# Substitutions at the interface of a minibinder with a DUF995 protein

An isoleucine in a loop of the target, a DUF995 domain-containing protein from Brevundimonas, lay where a strand, a loop and both helices of a 69-residue minibinder converged. Beside it, the binder's second strand paired with a target strand, while its first helix crossed a sheet rich in aromatic side chains.

Target sequence: MRTAVLIAVMLAAPLGAQASDRGRGVEAMQATFGNTVVSHYPNGNWVKHWFDRDGAYRALFSDGRRLTARWAQEDDKICLNEIRPRMIISRFCTPYIEVSVGETWSGRDPLGRRVRNELVAGR

Starting binder: MIKTFKFKDFTIEFDLNGVDDDVEFIIFFLSLPLTIAEKKMTEEQAEEMRKQFRENLKELLEEMKELNQ

A model of the two together, with the target as the first chain:
């Protein structure tokens, strides 16, 4: 926006708009808070993921395994760190999960297997 | 020892130090981020990302095998 003028002049250009990149991850992830992301595999396996506004992440796998981590925005991505229990993946960064409650999206894992994801209301 | 896979829209760091590896679990855990990244790609781009992931993972597993001998 131009607002060239908006910057106008005014005094300091709205540095808040630029700084909102740090808050943009929370905003982009907003629909996930309090809700559950579920990934379904054709063989009946699944993973549930929970993202909390305060940066906590939890996952439950259909075989009973659990994970915790801390998620945070870094640049234009979210990154998970402090993954517990310790595993070979120590950290990863991915695009925001910008979806709505009730939305589904499908894709393929690295082996070409179909995965169906959904954002479900409630924990 | 840290090994990093870098793709346009996402990165993964692996810590090879003493941790057993379950390839299915790795793939299982990463499917959400990969399928999110895929939403912003053409099918050709997504297949190239998956191909690169498979090639990099193969090299990683061979390196782990050598380190554990």

All structures and effects on binding came from computational prediction, and none was measured. Each round was compared with the parent sequence, meaning the best design up to that point. Residues belong to the binder unless assigned to the target.

## The first helix and the paired strand

Round 1, I36G/E38D/K39H: predicted binding deteriorated sharply versus the parent sequence. At the end of the first helix, I36 had packed against target P95, I97 and W105, E38 had hydrogen-bonded to the backbone of target R108, and K39 had formed a salt bridge with target E103. The replacements made glancing contacts at most, and the binder shifted. Their shorter reach probably loosened this end of the helix, although no single substitution could be blamed.

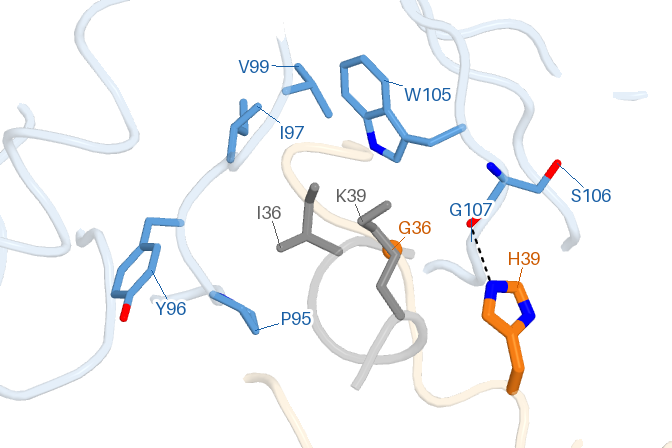
I36G and K39H near target P95, I97, W105 and G107, with old side chains in gray, new ones in orange and target residues in blue. In every panel, a dashed line is a polar contact in that particular model; only those that persist from model to model count as bonds in the text.

Round 2 introduced I12D/F25M/K40R, and the parent sequence was predicted to be the better binder by far. I12 had rested on target I89 and F92, F25 had lain against target F61, R65, L67 and M87, and K40 had grazed target P95. The variant could not be placed reliably on the target. A charge at nonpolar position 12 and the loss of the F25 ring were both plausible causes.

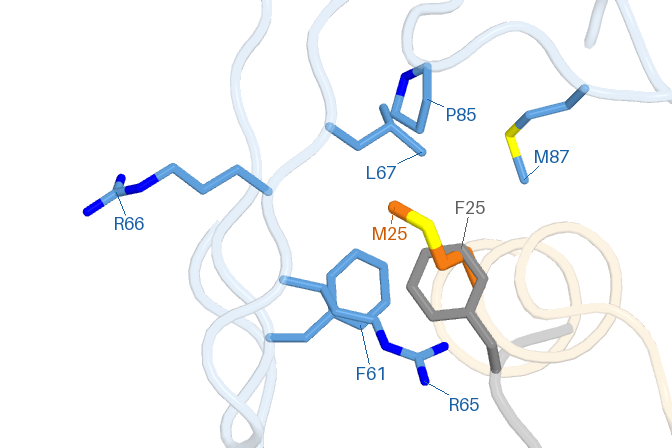
F25M beside target F61, R65, L67 and M87.

For I12R in round 3, predicted binding was much lower. Again no dependable binding mode emerged, this time from a change at strand position 12 alone. Together with the previous round, this suggested that the hydrophobic surface of target I89 and F92 accommodated charge poorly.

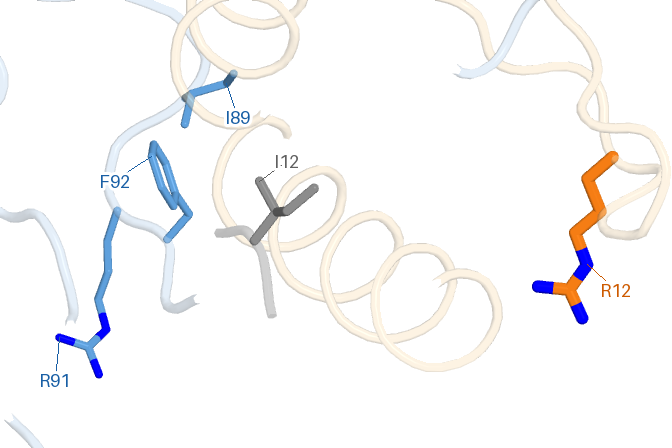
I12R laid onto the earlier design's pose, with target I89, R91 and F92.

In round 4 the binder was altered by F14L, and its modelled grip loosened. Leucine at this strand position still met target I88 and I89, as phenylalanine had, but nearby L16 lost contact with target I88. The smaller, nonplanar side chain may have covered the two isoleucines less well.

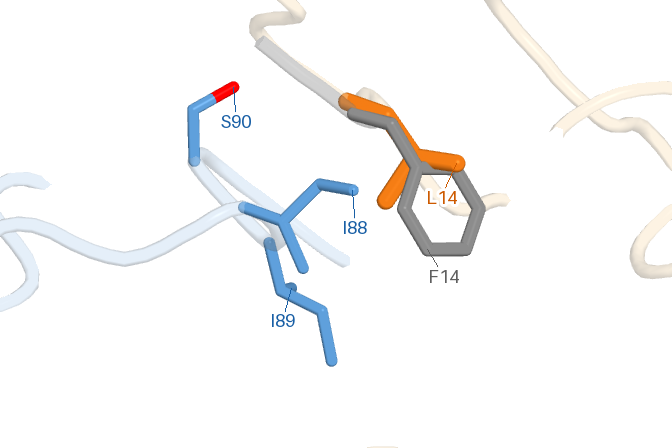
F14L next to target I88, I89 and S90.

Round 5, F10H: computed binding fell below that of the parent sequence. F10, on the paired strand, had only skimmed the target, whereas histidine hydrogen-bonded to target T94 and packed against target T94 and P95. V19 meanwhile lost contact with target I88. These changes did not clearly explain the decline.

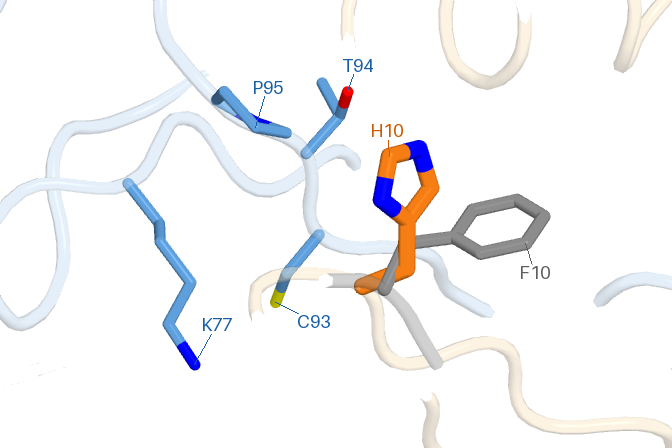
F10H among target K77, C93, T94 and P95.

## Charged positions on the first helix

With K39R, in round 6, the parent sequence was predicted to be outperformed, and the substitution was carried forward. Arginine kept lysine's salt bridge to target E103 and its packing against target W105, while F10 gained contact with target F92. The flat guanidinium group may have suited the tryptophan ring better, although the partners at position 39 were unchanged.

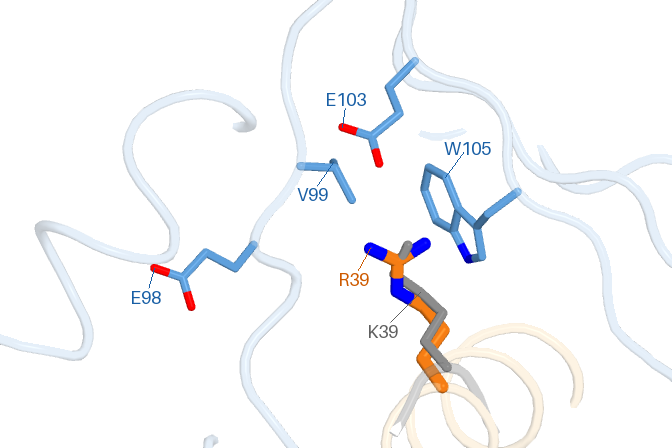
K39R with target V99, E103 and W105.

For E24R in round 7, expected binding was lower. E24 had formed a salt bridge with target R113. Arginine gave this up and brought a positive charge close to target R65, so the loss was probably electrostatic.

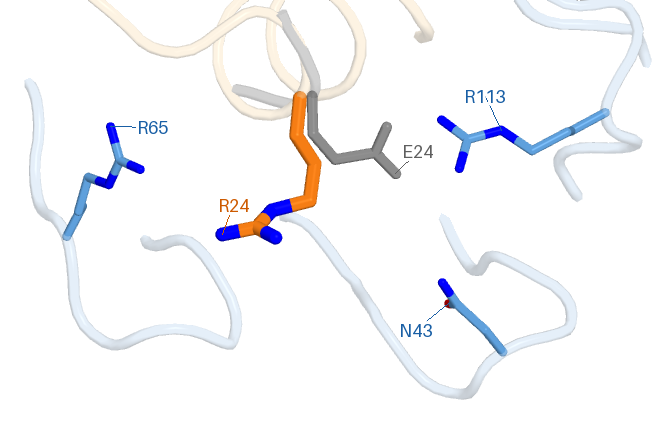
E24R near target N43, R65 and R113.

## Nonpolar contacts of the strand and helix

Round 8 altered the binder by D15L/V19F/L32T, and its predicted hold weakened greatly. D15, on the strand, had made a salt bridge with target R86, and loop residue V19 had lain along target R86, M87 and I88. In the helix, L32 had nestled among target V37, H49, F51, I97 and W105. No credible complex was obtained. Losing the salt bridge or placing polar threonine in a largely hydrophobic pocket could each have contributed, as could the added bulk at position 19.

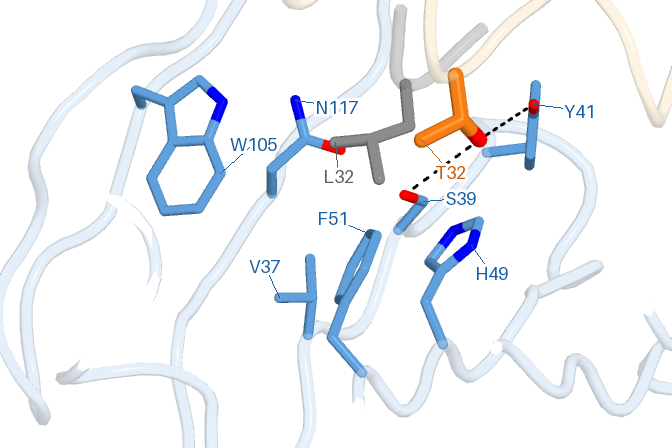
L32T among target V37, H49, F51 and W105.

Round 9, F14V: modelled binding dropped steeply relative to the parent sequence. Valine reached target I88 but no longer target I89, and the adjoining binder loop lost contacts with target R86 and M87. The penalty exceeded that for leucine, consistent with a need for side-chain size at position 14.

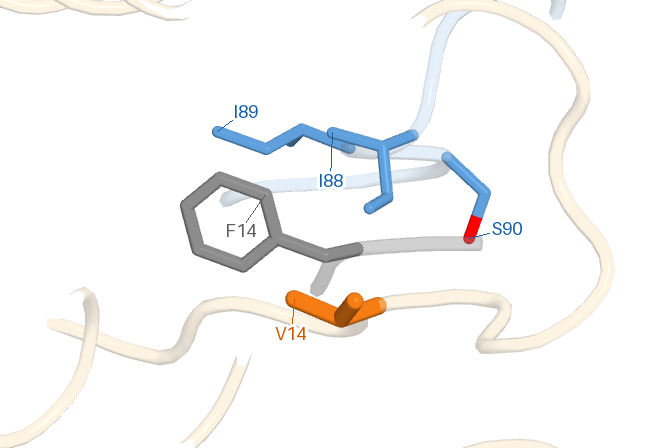
F14V beside target I88, I89 and S90.

With P33A, in round 10, the variant was predicted to roughly match the parent sequence, which was retained. Alanine preserved this helix position's packing against target F92 and T94 and its backbone hydrogen bond to the latter. The proline ring therefore appeared dispensable.

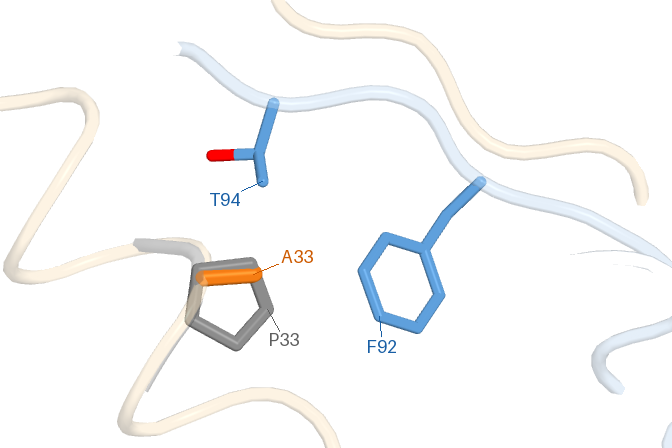
P33A with target F92 and T94.

For L34F in round 11, predicted binding was higher, and the variant became the parent sequence. Both side chains packed from the helix against target P110. Aromatic rings often stack well on proline, which may have outweighed the contacts that D9 and P33 lost with target P95 and T94, respectively.

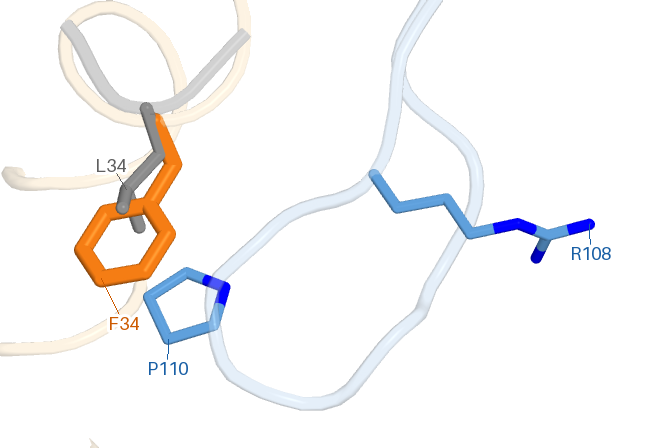
L34F near target R108 and P110.

In round 12 the binder received I27M, and its computed grip stayed about the same, so the substitution was not kept. Methionine retained the helix's contacts with target P110 and L111 but not target D109. Nearby, L30 and S31 gained packing while S31 lost its hydrogen bond to target Y41, changes that may have offset one another.

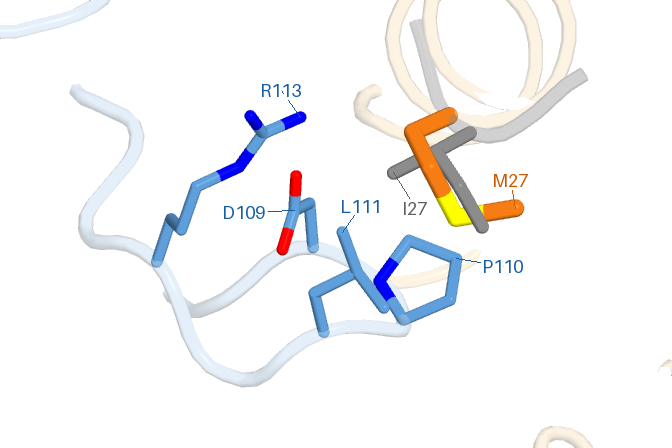
I27M alongside target D109, P110, L111 and R113.

## The connecting loop and its surroundings

Round 13, G18V: predicted binding improved over the parent sequence, and valine was carried forward. Glycine, in the loop between strand and helix, had made no lasting contact. Valine packed against target R86, M87 and I88, and D20 gained a hydrogen bond to the backbone of target I88. Added nonpolar surface and a less flexible loop were both likely contributors.

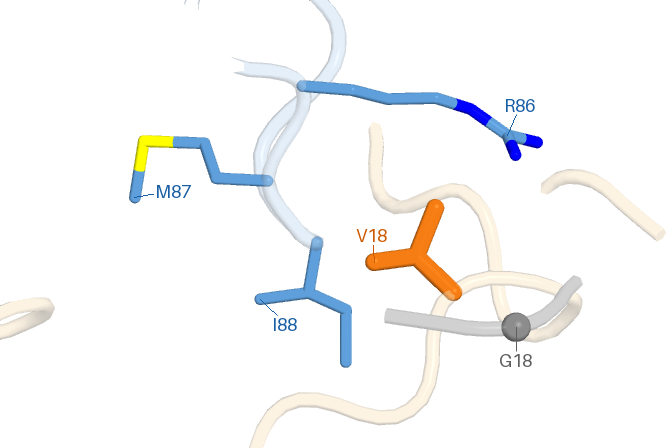
G18V beside target R86, M87 and I88.

Round 14 introduced F10L/I36M/M64S, and the variant was expected to outperform the parent sequence, so all three substitutions were kept. Leucine only brushed target T94, against which F10 had packed. Methionine retained target I97 and W105 but not target P95, and serine, in the second helix, largely withdrew from target I88. Elsewhere, D9, I26 and F29 gained contacts while I12 and F28 lost some. The contacts offered no clear explanation, and no one substitution could be credited.

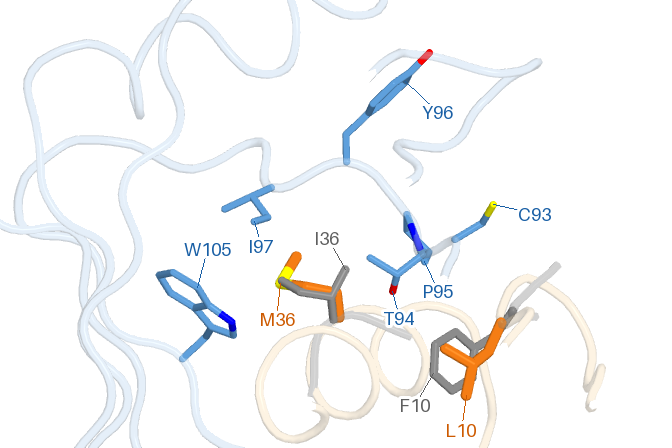
I36M and F10L near target C93, T94, P95, I97 and W105.

For F14H in round 15, modelled binding was steady, and phenylalanine was retained. Histidine kept target I88 and lost target I89, as valine had, so that loss alone was unlikely to explain round 9. A flat ring may have been what mattered, although histidine was tested in a later parent sequence than leucine or valine.

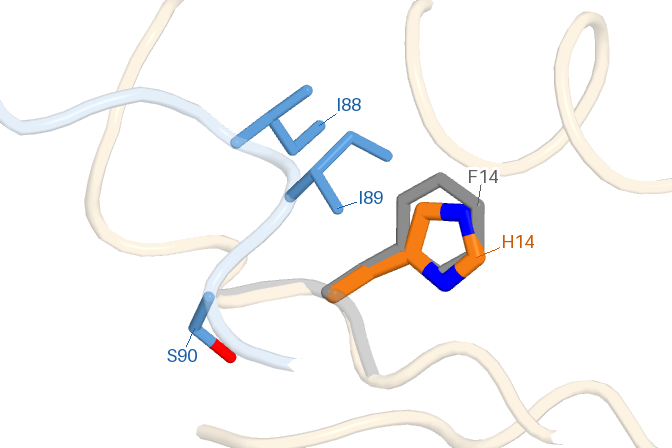
F14H with target I88, I89 and S90.

## The middle of the first helix

In round 16 the binder was altered by F28K/S31A/M36I. Its predicted grip was essentially unchanged, and the parent sequence stood. Lysine kept the contacts of F28 with target Y41 and F61, presumably through its aliphatic stem, but lost target N45 and approached the like charge of target R65. Alanine packed against target D109, which serine had only grazed, and isoleucine regained target P95. Gains and losses may have cancelled.

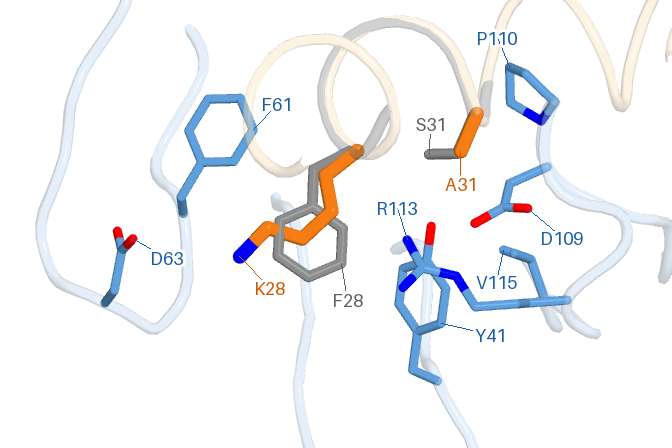
F28K and S31A among target Y41, F61, D109 and V115.

Round 17, L16S/D20N/I27K: computed binding declined versus the parent sequence. In the loop, position 16 lost its faint contact with target I88, and position 20 lost its hydrogen bond to that residue's backbone. Lysine at 27 kept target L111 but exchanged target D109 and P110 for target Y41 and the positively charged target R113. Either repulsion or a looser loop could have been responsible.

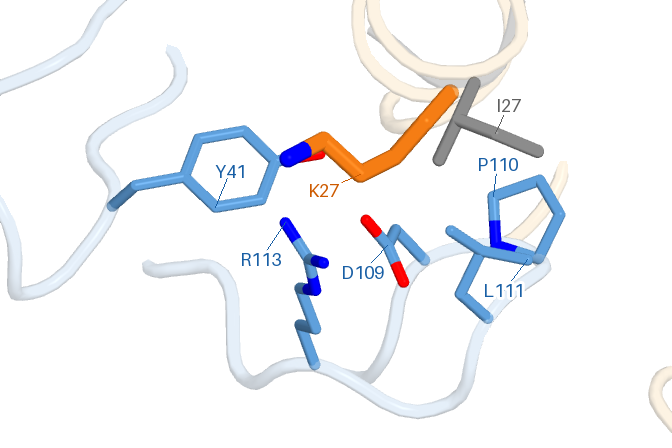
I27K near target Y41, D109, P110, L111 and R113.

With S31Y/E38W/S64M, in round 18, the parent sequence was predicted to remain much the better binder. Tyrosine pressed against target S39, Y41, D109 and V115, where serine had made only light contact. Tryptophan packed against target G107 and R108 without the hydrogen bond of E38, and position 64 stayed marginal. F25 and I26 lost contacts with target L67 and I89, respectively, suggesting that the added bulk disturbed the seating of the helix.

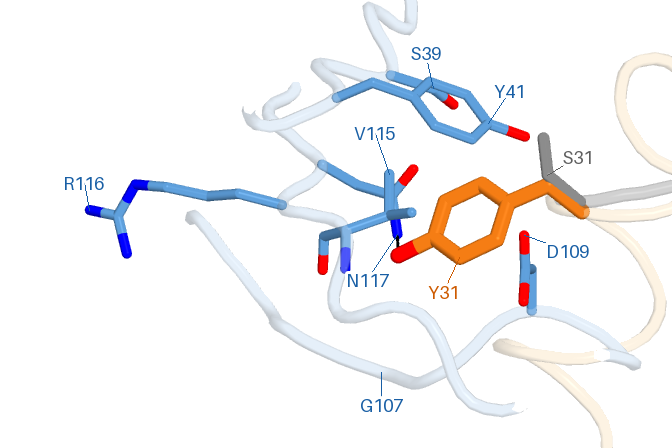
S31Y among target S39, Y41, D109 and V115.

## The interface as a whole

The best design was that of round 14, which carried F10L/G18V/L34F/I36M/K39R/M64S and was predicted to bind far better than the start, with a confidently modelled interface.

Final binder: MIKTFKFKDLTIEFDLNVVDDDVEFIIFFLSLPFTMAERKMTEEQAEEMRKQFRENLKELLEESKELNQ

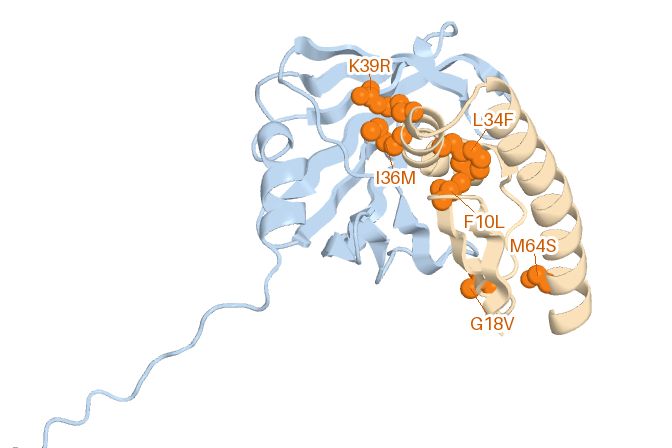
The final complex, with the target in pale blue, the binder in pale orange and side chains that differ from the start as orange spheres.

The predictions favored a binder whose strand, from T11 to D15, paired with the target backbone between I88 and C93, and whose helix laid F25, F29 and L32 on the target's hydrophobic sheet. Single substitutions supported isoleucine at 12, an aromatic ring at 14, valine at 18 against the target loop, phenylalanine at 34 against target P110, and arginine at 39 against target W105. Acidic D15, D22 and E24 complemented target R86, R65 and R113, respectively, although only E24 was tested alone. Position 36 accommodated isoleucine or methionine, while methionine at 27 and alanine at 33 were tolerated.

The predictions disfavored charge at 12, smaller aliphatic side chains at 14, histidine at 10 and positive charge at 24. Combined substitutions argued, less certainly, against shortening the side chains at 36, 38 and 39, making position 32 polar, or placing large aromatics at 31 and 38.